The target was a DUF305 domain-containing protein.

Target sequence: MMTRTLSIAATVLALSFSLAVAQDMKGHDHSSTKPQGHTENSPSTKAYQDAAAKMHRDMSLDYSGDADVDFARGMIAHHQGAIDMAKVELEHGKDPELRKLAEEIIKAQEKEIADMETWLKTKGQ

Starting nanobody, numbered sequentially along its chain: QWQLVESGGGLVQAGGSLRLSCTASGFDFRLYPMGWYRQTAGNEREWVAFITISGSTTYADSVKGRFTISRDNAKNTVYLQMNSLKPEDTAVYYCAAHDTYARRFGLSVEYWGQGTPVTVSS

Predicted complex (target, then binder):
């Protein structure tokens, strides 16, 4: 199973490439929004593309110039995107090792989001 | 088609307890954070409790120590145990499925239940 970790990395790279074509993120609609020319448009490919596009929109922050505030805000958006990708793995993936990793990712990143939200609250943000 | 169906509301005396249930169908319940909200006439819905995908919980200050949210993924059900009820807890209670954590500040709700009324008499 150790080599299956490389499969996650390859999938992530494919999603990164798909960000350039994620022009339609309105209503995660079913069928006709398949990207042109790069990958087969399986349901999981569409779901990864949608997750990546949403993460990039959410990470498009108006930076405050405070590095700590901007870190917390940006990392919350990033972590939401990572959770979205882990949900795609749990919805469509079959490998028990990767599915377990996806569950662990969700748990860890939910905690980190909560920690960063708490820190922001203490700063009036 | 997504459904969230609340039950367990009713009339109860102050100091009493109720357990609300919300049963989900039409989507993969395991993959959604869940929340409970409440609304009195003329007011916006007020957040009450939230439970993450992994099972961590948070509560509004007004209910901490009295209310407990839990989930049973095998039954596609989220619960709100309400103890030490006060007349101020009188409201229509709504179950919600959330699609993000991005606004703990106003968590985006993907779908709302129909609501179950709770009346706490003094």
């Amino acid at each position: 199973m150790m080599t299956r970790t490389l499969s996650i990395a390859a999938t992530v790279l494919a999603l990164s490439f798909s960000l350039a074509v994620a022009q339609d993120m309105k209503g995660h609609d079913h069928s006709s929004t398949k990207p042109q020319g790069h990958t087969e448009n399986s349901p999981s490919t569409k779901a990864y593309q949608d997750a990546a596009a949403k993460m990039h929109r959410d990470m498009s922050l108006d930076y405050s110039g405070d590095a700590d505030v901007d870190f917390a805000r940006g990392m919350i958006a990033h972590h939401q995107g990572a959770i979205d990708m882990a949900k795609v793995e749990l919805e469509h993936g079959k490998d028990p090792e990767l599915r377990k990793l996806a569950e662990e990712i969700i748990k860890a990143q939910e905690k980190e989001i909560a920690d960063m939200e708490t820190w922001l609250k203490t700063k009036g943000q | 088609q997504w459904q969230l169906v609340e039950s367990g509301g009713g009339l109860v005396q102050a100091g009493g307890s109720l357990r609300l249930s919300c049963t989900a169908s039409g989507f993969d319940f395991r993959l959604y954070p869940m929340g409970w909200y409440r609304q009195t006439a003329g007011n916006e819905r007020e957040w009450v409790a939230f439970i993450t995908i992994s099972g961590s919980t948070t509560y509004a200050d007004s209910v901490k120590g009295r209310f407990t949210i839990s989930r049973d993924n095998a039954k596609n059900t989220v619960y709100l145990q309400m103890n030490s009820l006060k007349p101020e807890d009188t409201a229509v209670y709504y179950c919600a499925a959330h699609d993000t954590y991005a606004r703990r500040f106003g968590l985006s709700v993907e779908y709302w239940g129909q609501g179950t009324p709770v009346t706490v008499s003094s």

All structures and outcomes here were computed by structure prediction, and none was measured in an assay.

## Mutant 1: R104->L

The nanobody's R104, in CDR3, only grazed target E117 and K121. Swapping it for leucine was predicted to diminish binding sharply, so the starting design stayed. The mutant could not be placed reliably on the target. A long, charged side chain may matter here, though such faint contacts did not explain so large a loss.

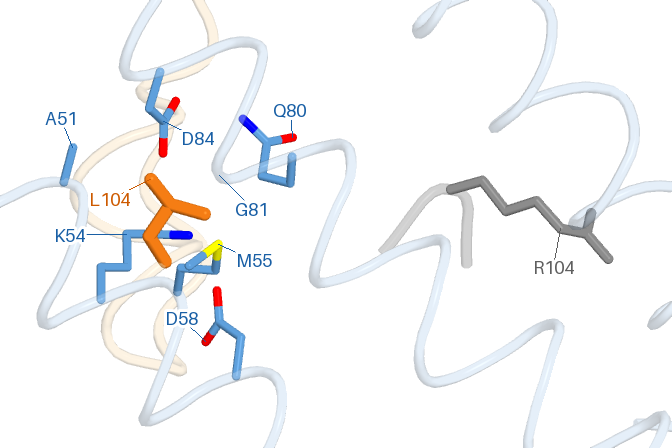
R104->L overlaid on the earlier pose, with the old side chain gray, the new one orange, and target residues including K54, D58, Q80 and D84 blue. Here and below, any dashes link polar atoms that lie close in one sampled model; the description keeps to bonds found in a majority of the models.

## Mutant 2: D99->L

Leucine next replaced CDR3's D99, which brushed target Q80 and D84. Predicted binding was essentially unchanged, and the swap was not kept. L99 still brushed Q80, suggesting that neither side chain contributed much.

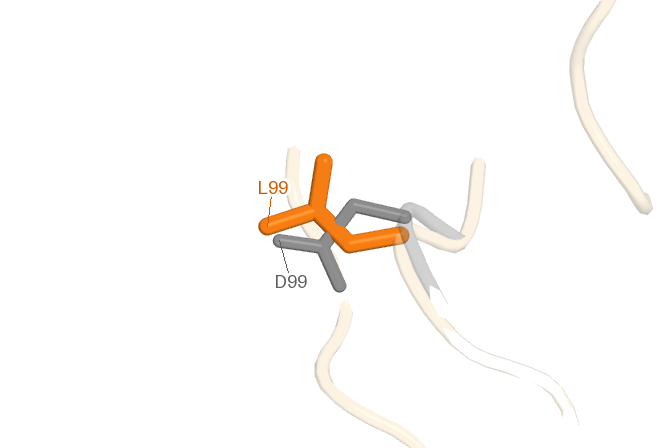
D99->L, with no target residue near enough to draw.

## Mutant 3: S54->E

In CDR2, S54 lay against target K107 and hydrogen-bonded to target E110 through both backbone and side chain. With glutamate there, the modelled interaction got much weaker, and serine stayed. No dependable binding pose emerged. The swap probably put a longer, negative side chain beside E110, trading a hydrogen bond for repulsion.

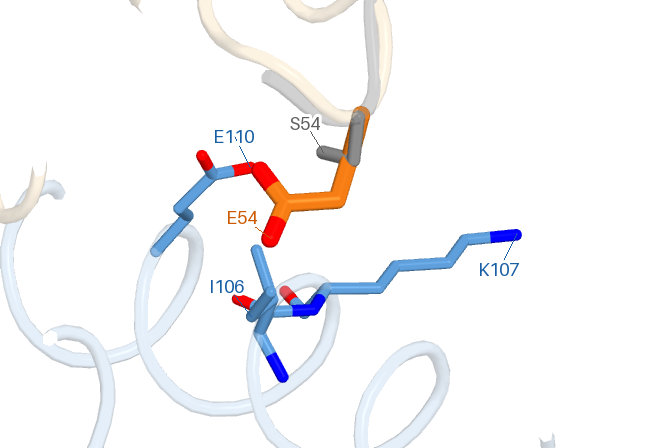
S54->E overlaid on the earlier pose, with target I106, K107 and E110.

## Mutant 4: D28->T

CDR1's D28 had no consistent contact with the target. Threonine was predicted to boost binding, and this mutant became the best design so far. T28 hydrogen-bonded to target E91, while the nanobody's R30 gained a salt bridge to target E103. Removing a negative charge near E91 likely let the loop settle against the target.

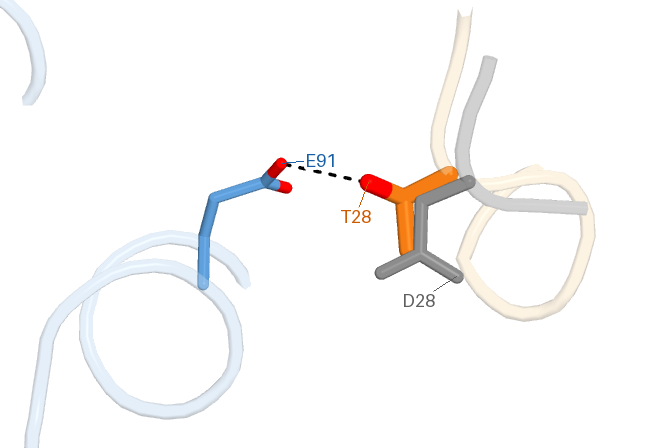
D28->T beside target E91.

## Mutant 5: I53->L

With T28 carried forward, leucine replaced CDR2's I53, which rested on target I106 and made a backbone hydrogen bond to target E110. The mutant was expected to be a far weaker binder and was dropped. L53 kept both contacts and also touched target K87, so the contacts did not explain the loss. Isoleucine branches closer to the backbone than leucine, which may help shape this loop.

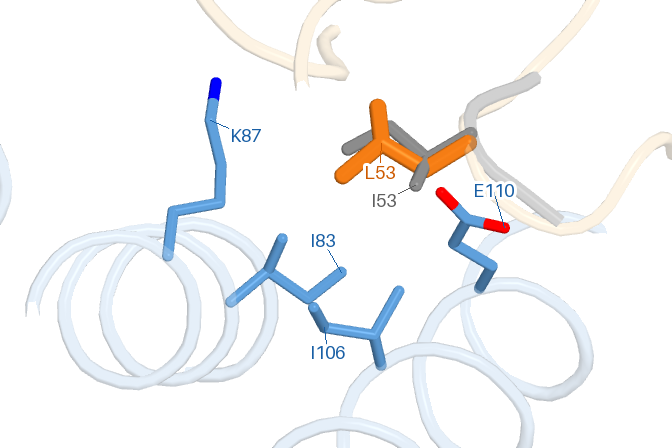
I53->L among target I83, K87, I106 and E110.

## Mutant 6: S54->Q

Glutamine replaced the nanobody's S54, which touched target K107 and bonded twice to E110. The mutant was predicted to bind much more weakly, so serine remained. Q54 touched both residues and kept the backbone bond, but lost the side-chain bond. Because glutamine is neutral, charge alone could not explain this position's sensitivity. Serine's short reach probably placed its hydroxyl just where E110 could accept a bond.

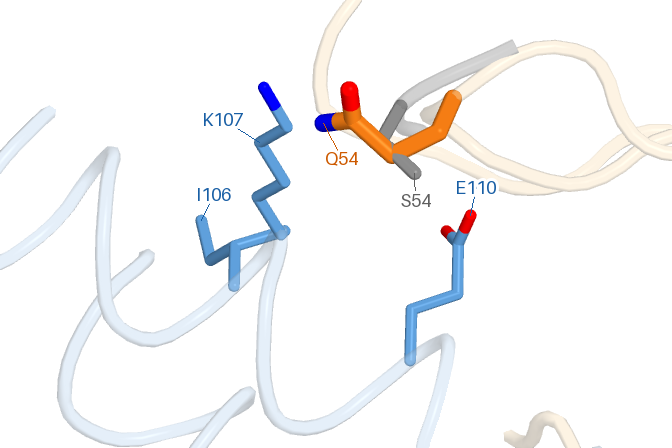
S54->Q with target I106, K107 and E110.

## Mutant 7: T52->H

T52 in CDR2 sat against target E110 and hydrogen-bonded to it. Histidine was predicted to diminish binding greatly and was not kept. The mutant's placement was uncertain. Histidine can also donate hydrogen bonds, but its ring was probably too bulky to stand in for threonine.

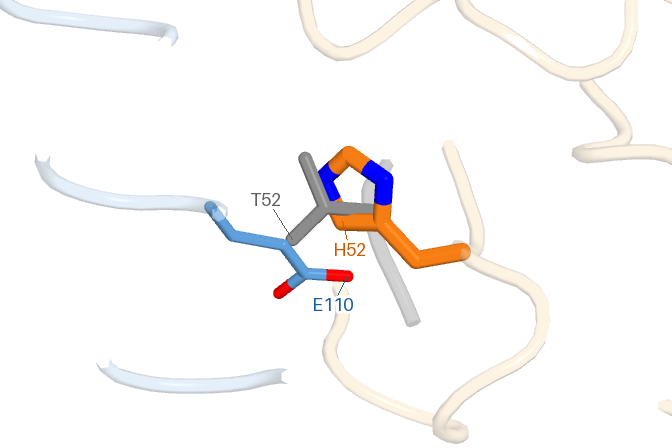
T52->H beside target E110.

## Mutant 8: L31->H

CDR1's L31 nestled against target K87 and L90, with a backbone hydrogen bond to K87. Histidine made the modelled interaction far weaker, and leucine stayed. No convincing pose was found. A polar ring likely suited the greasy surface of L90 and the lysine's carbon chain less well.

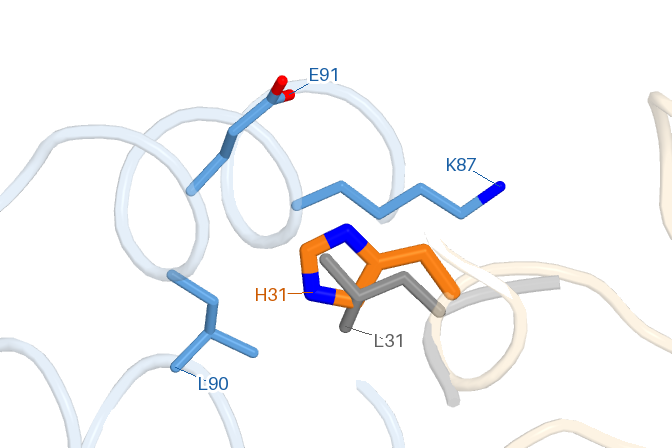
L31->H with target K87, L90 and E91.

## Mutant 9: T28->H

Histidine was then tried at the nanobody's T28, the hydrogen-bond partner of target E91. Predicted binding held about level, and threonine was retained. H28 leaned on E91 without the bond, suggesting that the bond itself was dispensable if a non-acidic side chain made contact.

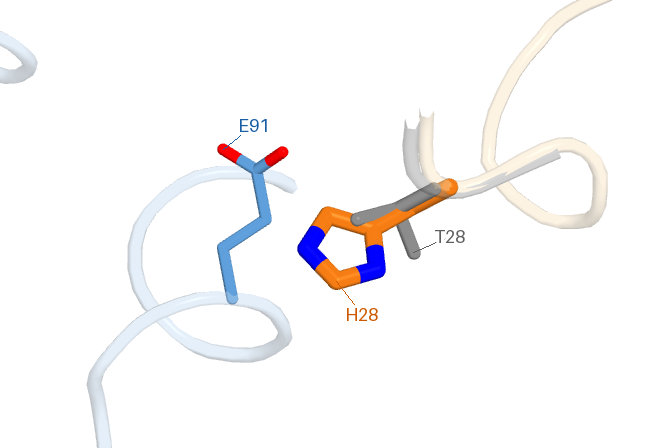
T28->H beside target E91.

## Mutant 10: P33->Y

P33 in CDR1 made no lasting target contact. With tyrosine there, the nanobody was predicted to bind more tightly and became the best design so far. Y33 lay against target E110 and hydrogen-bonded to it. The nanobody's D99 and A102 gained backbone hydrogen bonds to target K87 and Q80, respectively, while R30 lost its salt bridge to E103. Tyrosine probably helped by reaching a partner that proline could not, though removing proline's backbone constraint may also have contributed.

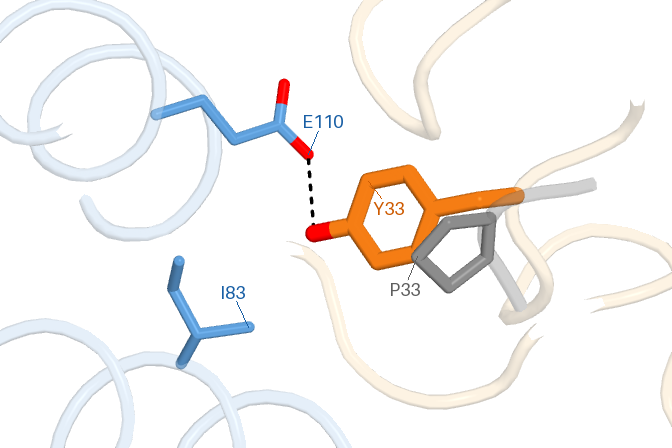
P33->Y with target I83 and E110.

## Mutant 11: S54->R

On the design carrying T28 and Y33, arginine replaced S54, which still contacted target K107 and E110. The modelled interaction became much weaker, and the swap was discarded. R54 formed a salt bridge with target E103 but brought positive charge close to K107. Both of serine's bonds to E110 vanished, as did the bond from the nanobody's T52. As with glutamate and glutamine, a longer side chain seemed to disturb the fit around E110.

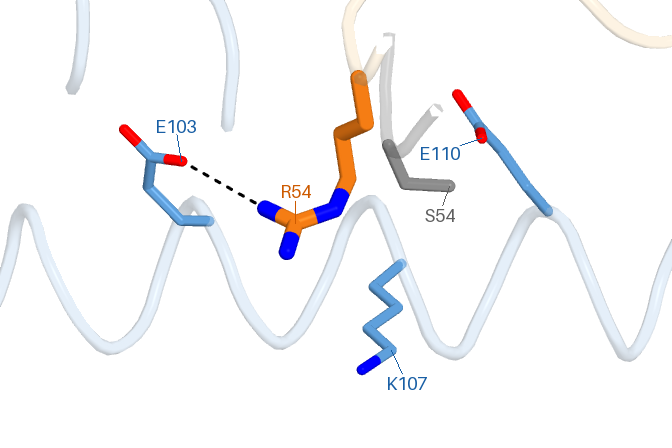
S54->R with target E103, K107 and E110.

## Mutant 12: L31->D

The nanobody's L31 now touched target E91 as well as K87 and L90. Aspartate was predicted to diminish binding severely, so leucine was kept. The mutant had no reliable pose. Like histidine, aspartate probably sacrificed hydrophobic contact, and its charge may also have repelled E91.

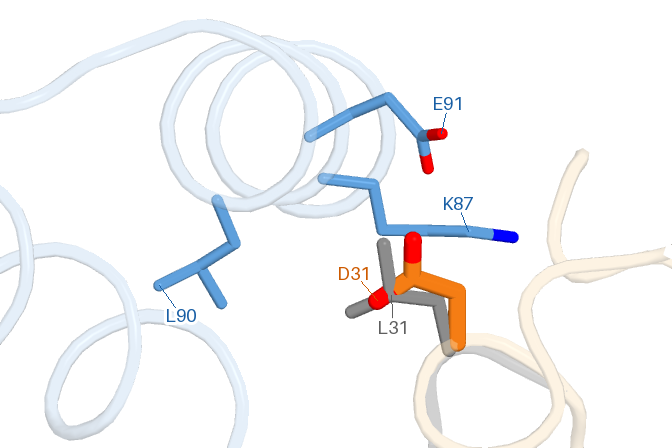
L31->D overlaid on the earlier pose, with target K87, L90 and E91.

## Mutant 13: F105->Y

CDR3's F105 rested on target D58, I76 and A77. Tyrosine, which adds one hydroxyl, left predicted binding about the same and was not adopted. Y105 had no consistent contact, but the nanobody's R104 now lay against target R73. Either that contact compensated or the phenylalanine had contributed little.

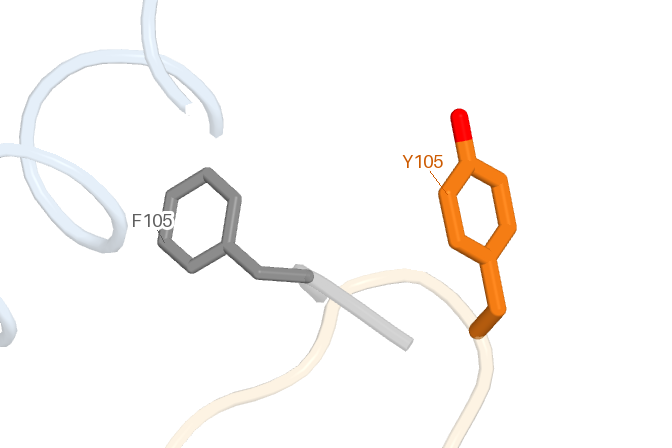
F105->Y with the earlier nanobody overlaid on the new pose and no target residue near enough to draw.

## Mutant 14: T28->D

This swap restored aspartate in place of the nanobody's T28, which hydrogen-bonded to target E91. The mutant was expected to be a weaker binder, and threonine stayed. D28 again made no stable contact, supporting the inference that an acid near E91 was unfavorable, with or without Y33.

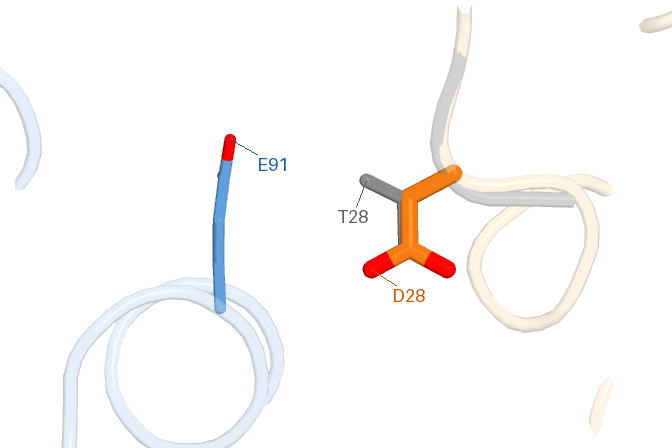
T28->D beside target E91.

## Mutant 15: A102->L

A102 in CDR3 made a backbone hydrogen bond to target Q80. The leucine mutant was predicted to bind more weakly and was set aside. L102 held no steady contact, and the nanobody's R104 lost its contact with target L120. The extra bulk probably shifted the loop, which is how a side-chain swap can cost a backbone bond.

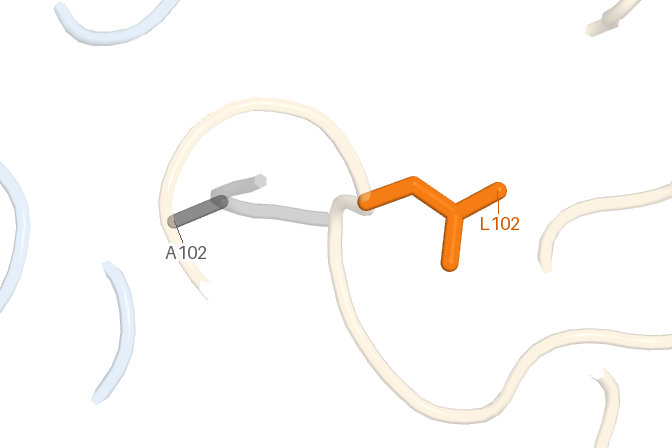
A102->L with the earlier nanobody overlaid on the new pose and no target residue near enough to draw.

## The final design

The best design overall was mutant 10, carrying D28->T + P33->Y. It was predicted to bind far more tightly than the start, with moderate confidence in the modelled interface.

Final sequence: QWQLVESGGGLVQAGGSLRLSCTASGFTFRLYYMGWYRQTAGNEREWVAFITISGSTTYADSVKGRFTISRDNAKNTVYLQMNSLKPEDTAVYYCAAHDTYARRFGLSVEYWGQGTPVTVSS

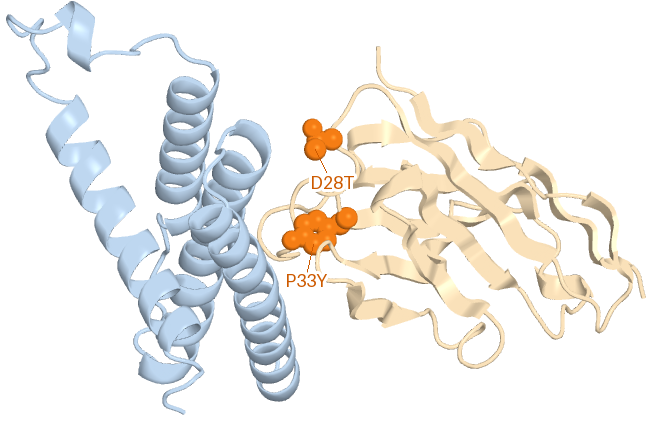
The final complex, with the target pale blue, the nanobody pale orange and the side chains from D28->T + P33->Y as orange spheres.

## What this target wants

The predictions favored surrounding target E110 with hydroxyl groups: short ones from the nanobody's T52 and S54, and a longer-reaching one from Y33. They also favored hydrophobic side chains of particular shape, with L31 against target K87 and L90, and I53 against target I106. Near target E91, threonine or histidine suited position 28. In CDR3, the backbones of Y101 and a small A102 held target Q80, and arginine was preferred at 104, while positions 99 and 105 tolerated the swaps tried.

The predictions argued against longer or bulkier side chains at nanobody positions 52, 54 and 102, polar ones at 31, aspartate at 28, and leucine at 53 or 104.